The surface this antibody Fv covers on its target, a FeoA domain-containing protein from Peptococcus, consists mostly of strands and their connecting loops, mixing hydrophobic side chains with polar groups. All structures and binding outcomes here are computational estimates, and none has been measured.

Target: MIMKRVAKPLHTCTLSELQEGALGEIVAIDNEGIFEQIGAHVGMSVIVLKRAVASLVQIGAGQLEVPKEICDHILVKPLAHAGE

Starting binder: VH: QVQLVQSGGEVKKPGASVKVSCKASGYTFTFDVLSWVRQAPGQGLEWMGWILSYNGFANYEQKFQGRVTMTTDTSTGTAYMELRSLTSDDTAVYYCARQYFHVDSSGRLVLDDVWGQGTTVTVSS VL: DIQLTQSPDSLAVSLGERATINCKSSQSLLFESFGILDYAWYQQKPGQPPKLLIYWNDDRASGVPDRFSGSGSGTDFTLTISSLQAEDVAVYYCQQQGGYFPTFGGGTKVDIK

Co-folded model of the target and the binder:
Amino acid sequence: MIMKRVAKPLHTCTLSELQEGALGEIVAIDNEGIFEQIGAHVGMSVIVLKRAVASLVQIGAGQLEVPKEICDHILVKPLAHAGE
Amino acid sequence: QVQLVQSGGEVKKPGASVKVSCKASGYTFTFDVLSWVRQAPGQGLEWMGWILSYNGFANYEQKFQGRVTMTTDTSTGTAYMELRSLTSDDTAVYYCARQYFHVDSSGRLVLDDVWGQGTTVTVSS
Amino acid sequence: DIQLTQSPDSLAVSLGERATINCKSSQSLLFESFGILDYAWYQQKPGQPPKLLIYWNDDRASGVPDRFSGSGSGTDFTLTISSLQAEDVAVYYCQQQGGYFPTFGGGTKVDIK
């Protein structure tokens, strides 16, 4: 279980757990319907731009509002923070 | 400063391929999303696709699927776009571009961009 | 597929006067949970690559003068140059940043009258 993650250790968390301004790589999606809803694939980058109940994210080159329940099904490897 | 420098212009015949390079300098070429955009003479901007520099994951606009390959070489900080089966409709200036978020002096997330100078590809018989 | 329609195709404005450029999207670009209109404006000066001016309705990219401002609703967007300068002669493009792939409007050429 990953409680808190930064780019240095190679741990996974859900997209819900990635902090605002953090960059991650999608490493698993545990619901195949997620691509049809938001266009997310394993291997894509994601940056959390703003967080509320939903999240505003940048996936690849596109920006999307992603519901919390979708974010909970996307596993990411934290990579960096945008302020770098 | 942050720069994207592209390879020089090329003249090609129909049916040939072209490979345009885009070299990054002034920043770490590891986690960027790099986009390719083209502009035919006297026309607007046409988005072609994007690539993640650190793992090479690429995604192409449907119009170019099957004809384009985007790659990166992280050791040299260089991205490549290859367009195959050229026709006269592919005559354009080809740009690489990077959008990135950064934190300004007030702590806010700000979006900026950097574009290469463009590479003119002319396809003629 | 989100289509962006710009108007006018071109306009000529006297130095120091206001220039207004419109963009209409085929569907709403509003991120409702955040109150963010997910569109941007780009400037392309003659012989140069495009440059980001405005994103998220009225957020300016670094170094963009405050004479450039955006306004709009979910489908109707306006770029305003409050006092046109000589260096503002360019083609302006709206862009939607939502969905899977960004798309551009057809462009509006701004000249000095």

H: and L: mark the binder's heavy and light chains, and unprefixed residues belong to the target. Numbering is sequential along each chain. Every variant is compared with the parent sequence, the best design so far.

Is a variant with L to V at position H:52, F to Y at H:57, F to Y at L:34 and Q to E at L:97 predicted to outperform the parent sequence?

Prediction: No, it underperforms badly. In the parent, both heavy-chain residues rest on M44, L:F34 lies against K50 and L56, and L:Q97 pairs backbones with Q63. The variant has no reliable pose to show what fails.

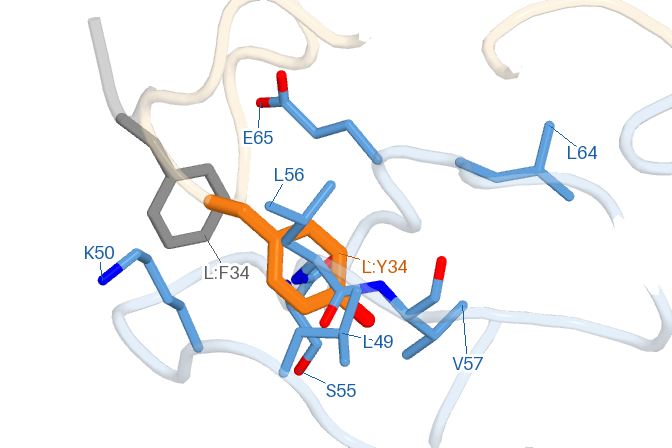
F to Y at L:34 near K50, L56 and E65, overlaid on the parent's pose, with the old side chain gray, the new orange and target residues blue. Throughout, dashed lines are the polar contacts of just the one model drawn; only those that persist from model to model count as bonds in the text.

Would you tell me whether F to N at position H:57 with F to I at L:31 gives tighter or looser modelled binding?

Prediction: Much looser. The lost rings cover H41 and M44, and L56 and Q63 through E65, respectively. Less hydrophobic cover may matter, but the new pose is too uncertain to say.

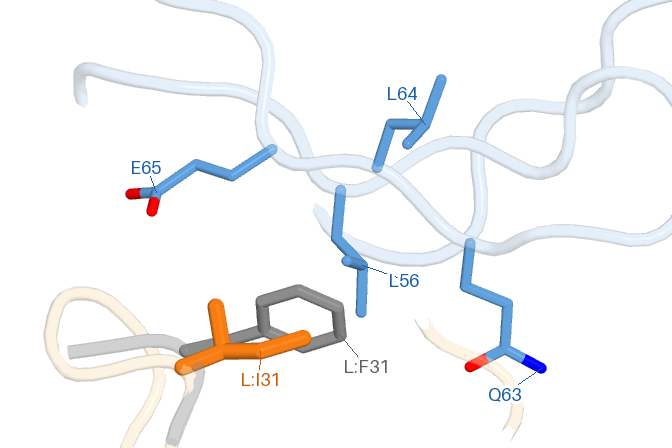
F to I at L:31, with L56, Q63, L64 and E65.

Could you tell me whether F to M at position H:31, S to M at L:33 and D to Y at L:38 improve predicted affinity?

Prediction: No, affinity drops sharply. H:F31 normally meets L23, L79 and A80, while L:S33 hydrogen-bonds to E65, using a hydroxyl that methionine lacks. Again, no dependable pose emerges.

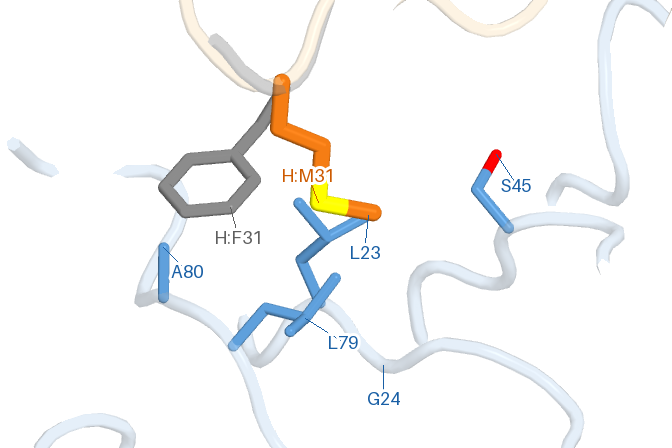
F to M at H:31, overlaid on the parent's pose, with L23, L79 and A80.

With Y to L at position H:54, N to G at L:57 and Y to F at L:100, is the binder expected to bind more tightly?

Prediction: Yes, it binds more tightly. H:L54 gives up a hydrogen bond to E25 but still contacts E25 and L79. L:F100 keeps G39 and M44, a largely nonpolar spot that may suit a ring without a hydroxyl. L:57 has no steady contact either way. Elsewhere, H:F101 gains I47 and H:L109 gains G21. All three mutations enter the parent sequence.

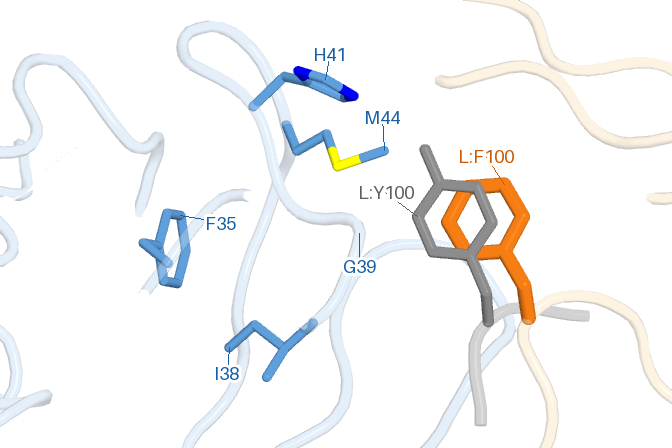
Y to F at L:100, with I38, G39 and M44.

Is a variant with V to M at position H:33, V to S at H:103, S to H at L:33 and Q to K at L:97 a tighter or looser predicted binder?

Prediction: Looser. H:M33 shifts from G60 to A61, and L:H33 preserves the E65 bonds. However, H:S103 largely releases A82 and G83, and L:K97 loses a hydrogen bond to the A61 backbone. These losses may outweigh the new contact between L:H33 and V53.

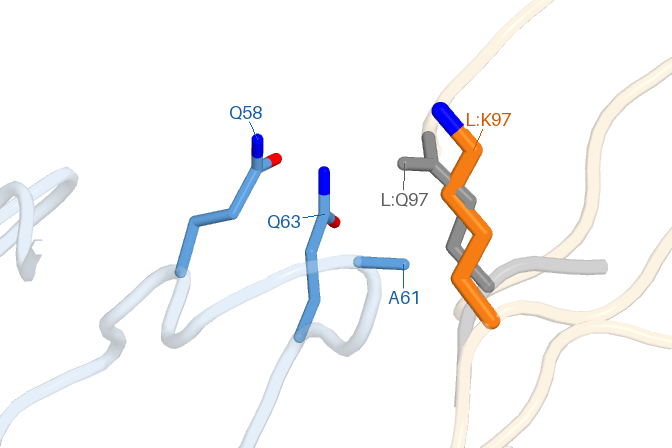
Q to K at L:97, with Q58, A61 and Q63.

In the model, do L to V at position H:52 and F to I at L:31 tighten or loosen the complex?

Prediction: They loosen it. Here the shorter H:V52 only grazes M44 and S45, and L:I31 trades Q63 and L64 for E65. H:F31 also slips off L23 and A80, suggesting a wider shift.

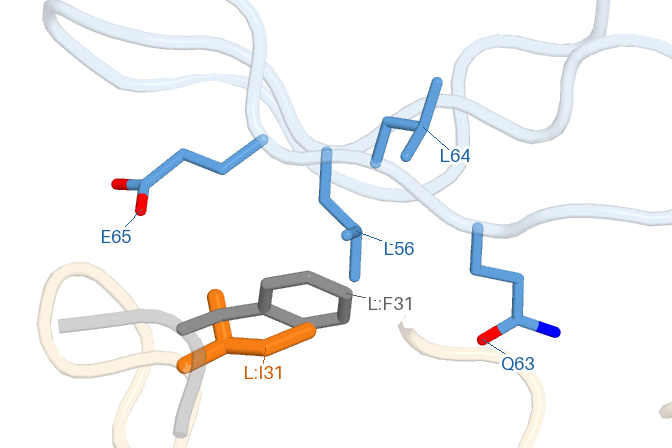
F to I at L:31, with L56, Q63, L64 and E65.

Does a variant with N to D at position H:55 and F to I at L:31 outperform the parent sequence in the model?

Prediction: No, it falls far behind. L:I31 makes the same trade, while H:D55 loses the hydrogen bond to the G43 backbone, plausibly because aspartate cannot donate one. H:F31 also leaves L23, L79 and A80.

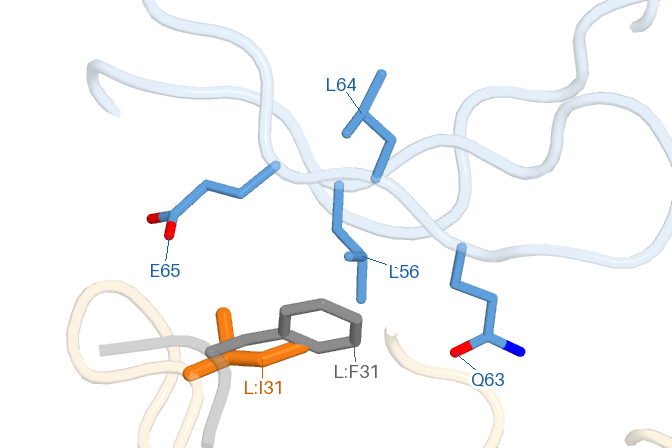
F to I at L:31, beside L56 and Q63 through E65.

Would you say F to W at position H:31, D to Q at L:38 and G to A at L:99 make predicted binding tighter or looser?

Prediction: Far looser, unfortunately. H:W31 keeps L23 and L79 but loses A80, L:Q38 retreats from Q63, and L:A99 adds little. H:L54 loses both its partners, perhaps disturbed by the bulkier ring nearby.

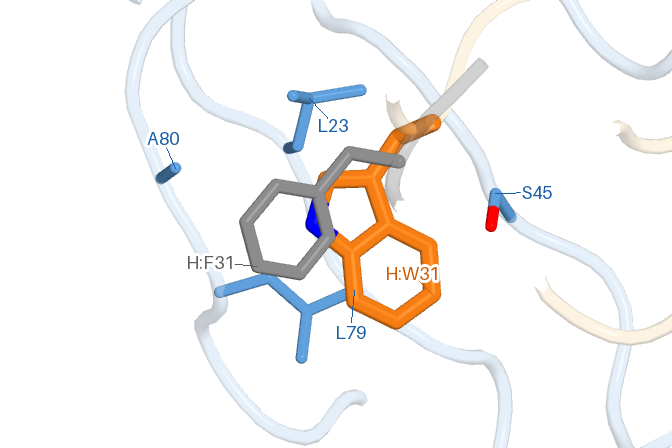
F to W at H:31, with L23, L79 and A80.

Can you tell me whether F to V at position H:31, F to T at L:31 and F to W at L:34 improve computed affinity?

Prediction: No, affinity falls steeply. The parent's three phenylalanines cover the L23 and L56 patches. Shrinking two and enlarging the third may spoil the fit, though no trustworthy pose confirms this.

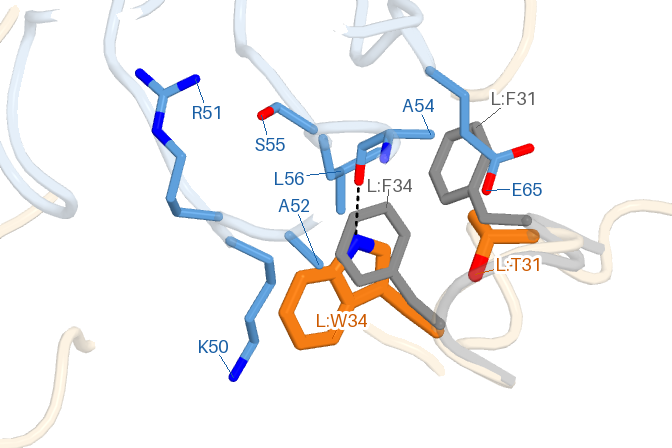
F to W at L:34 and F to T at L:31, with K50, L56 and E65.

Given F to W at position H:101, V to Y at H:103, F to I at L:31 and G to S at L:99, is binding predicted to be tighter?

Prediction: Yes, it is tighter. H:W101 retains I47 and L49, adds a hydrogen bond to Q58 and pairs backbones with G83. Tryptophan offers both a broad face and a donor, which may suit this mixed surface. H:Y103 keeps A82, L:S99 contributes little contact, and L:F100 now reaches I59 and L64. L:I31, present in three weaker variants, is evidently tolerable here. All four mutations are carried forward.

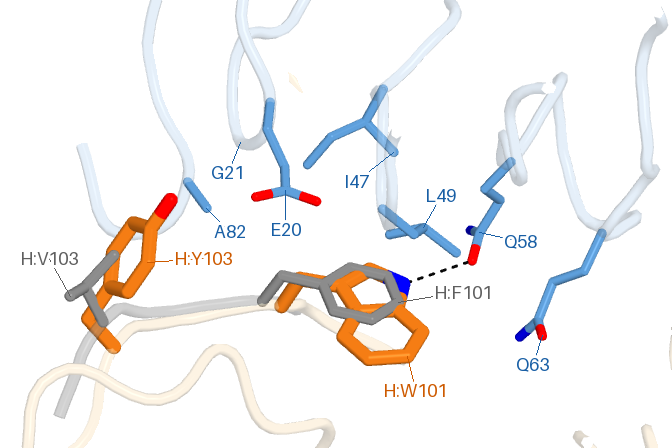
F to W at H:101 and V to Y at H:103, with I47, L49, Q58 and A82.

Relative to this parent sequence, do F to Q at position H:57, Q to T at L:97 and F to N at L:100 make a tighter or looser modelled binder?

Prediction: Looser. Both rings give up their packing against M44, and L:T97 keeps only the backbone pairing with Q63. A new hydrogen bond from L:N100 to the G39 backbone apparently cannot compensate.

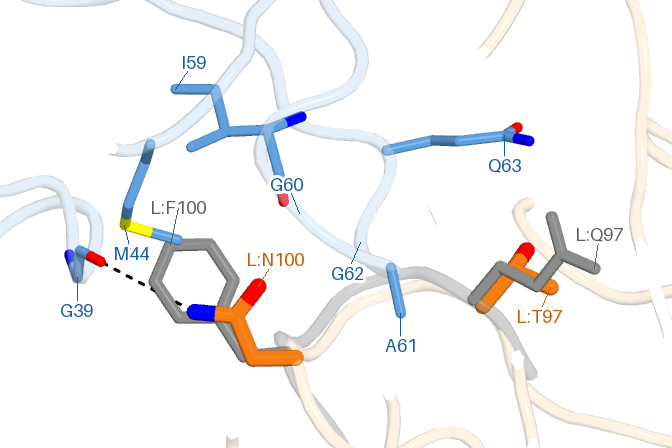
F to N at L:100 and Q to T at L:97, with G39, M44, I59 and Q63.

Computationally, do S to T at position H:53, W to F at H:101, H to E at H:102 and F to N at L:100 tighten or loosen the complex?

Prediction: They loosen it greatly. H:F101 holds only L49, losing I47 and both hydrogen bonds, while L:N100 merely brushes its surroundings. H:53 and H:102 have little contact before or after, so the lost packing and bonds seem the likelier cause.

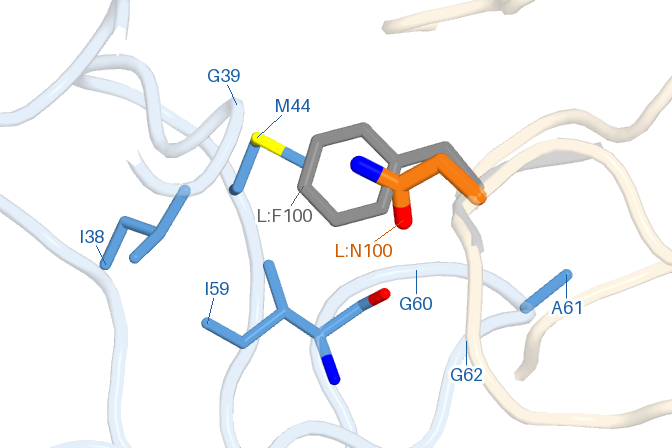
F to N at L:100, with G39, M44 and I59.

Should we expect a variant with L to A at position H:109 and F to Y at L:100 to outperform the parent sequence?

Prediction: No, it underperforms by a wide margin. Alanine no longer reaches L49. L:Y100 bonds to the G39 backbone but loses I59 and L64. Again, hydrophobic contact appears worth more than that bond.

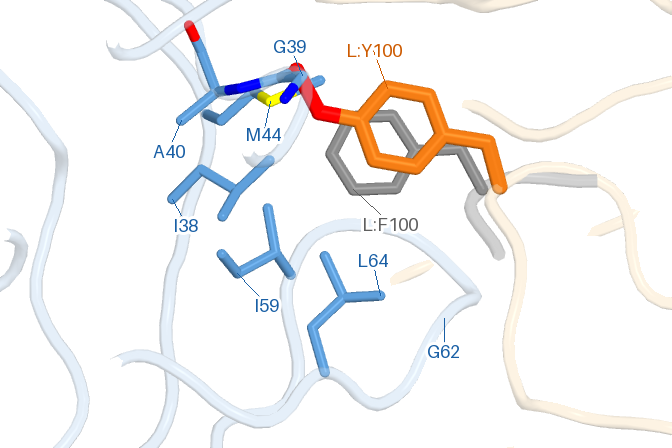
F to Y at L:100, with G39, M44, I59 and L64.

Would you tell me whether T to S at position H:28, L to G at H:54, I to T at L:36 and G to A at L:98 give tighter or looser predicted binding?

Prediction: Neither; it binds about as well. H:G54 abandons E25 and L79, suggesting that this side chain is dispensable. L:T36 exchanges packing against K50 for a hydrogen bond, and the other two positions are marginal contacts. The parent sequence stays.

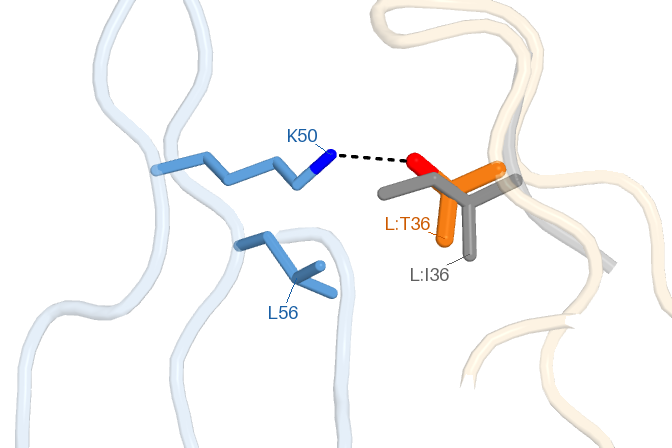
I to T at L:36, with K50 and L56.

Could you say whether N to S at position H:55 and L to V at H:109 improve modelled affinity?

Prediction: No, affinity drops substantially. H:S55 loses hydrogen bonds to E25 and the G43 backbone, and H:V109 scarcely reaches L49. Both side chains are probably too short.

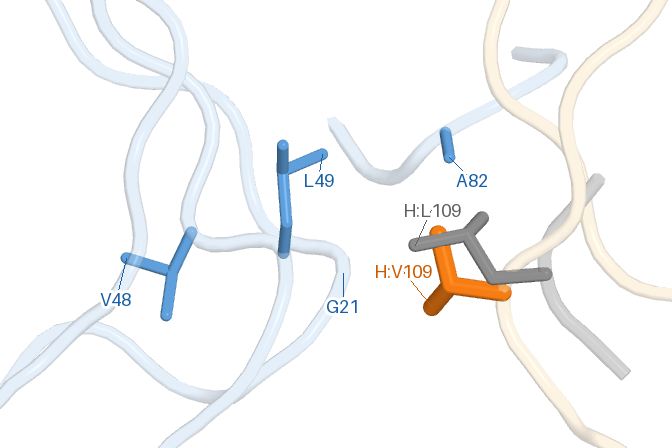
L to V at H:109, with G21 and L49.

Does a variant with L to V at position H:52 and D to L at L:38 bind more tightly in the model?

Prediction: Yes, it binds more tightly. H:V52 now maintains contact with M44 and S45, so its effect seems to depend on context. L:L38 still lies against Q63, perhaps sparing the cost of burying a charge. H:F31 gains a backbone hydrogen bond to S45 and H:F57 gains G43, although H:L54 disengages. Both mutations join the parent sequence.

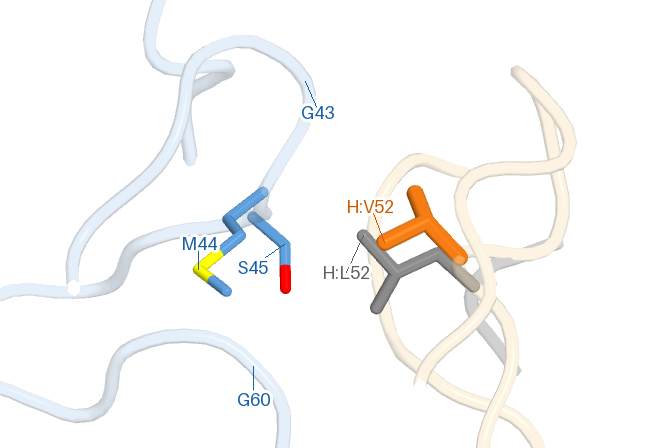
L to V at H:52, with G43, M44 and S45.

Is a variant with F to Y at position H:31, L to H at H:109, F to D at L:34 and S to R at L:99 a tighter or looser predicted binder?

Prediction: Looser. H:Y31 preserves its contacts and L:R99 remains marginal. But H:H109 largely releases L49, and L:D34 keeps only K50, losing R51, A52, S55 and L56. Reduced nonpolar cover is a plausible explanation.

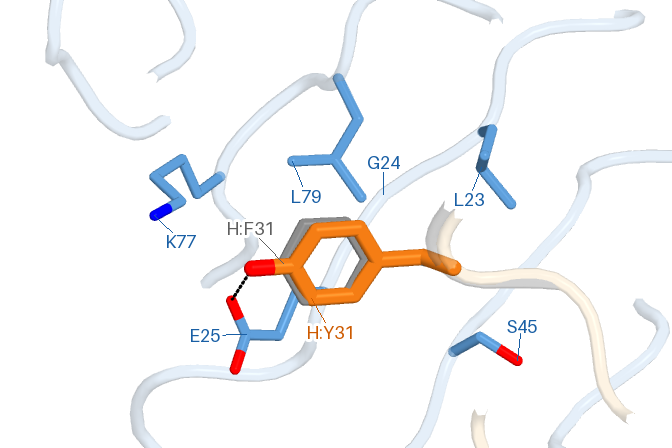
F to Y at H:31, with L23, E25, S45 and L79.

The best design overall is the variant that adds H:V52 and L:L38. It has a confidently modelled interface and is predicted to bind far better than the start.

Its sequence: VH: QVQLVQSGGEVKKPGASVKVSCKASGYTFTFDVLSWVRQAPGQGLEWMGWIVSLNGFANYEQKFQGRVTMTTDTSTGTAYMELRSLTSDDTAVYYCARQYWHYDSSGRLVLDDVWGQGTTVTVSS VL: DIQLTQSPDSLAVSLGERATINCKSSQSLLIESFGILLYAWYQQKPGQPPKLLIYWGDDRASGVPDRFSGSGSGTDFTLTISSLQAEDVAVYYCQQQGSFFPTFGGGTKVDIK

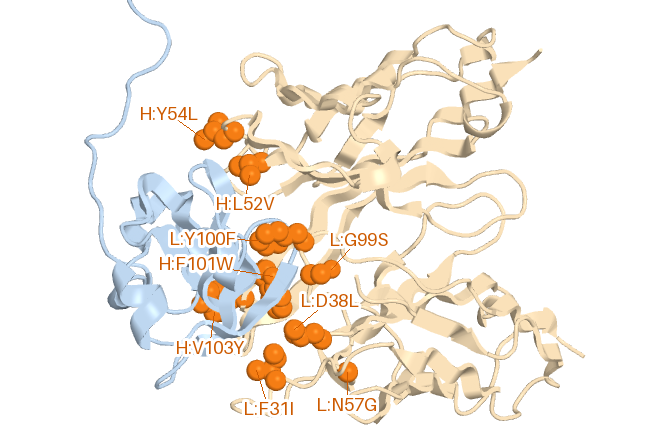
The final complex, with the target pale blue, the binder pale orange and side chains that differ from the start as orange spheres.

What does this target want? Since mutations always come in groups, each preference is an inference. The predictions favor broad hydrophobic cover: H:F31 on L23 and L79; H:W50, H:F57 and L:F100 around M44; H:W101 and H:L109 on L49; and L:F34 and L:W56 on K50 and L56. They also favor hydrogen bonds from H:N55 to E25 and G43, H:W101 to Q58, L:Q97 to Q63 and L:S33 to E65, with a nonpolar L:38 beside Q63. H:54 and L:36 look more permissive. The predictions argue against shortening H:109, replacing H:N55, resizing the rings at H:31 or L:34, and trading hydrophobic packing for polar groups at H:57 or L:100.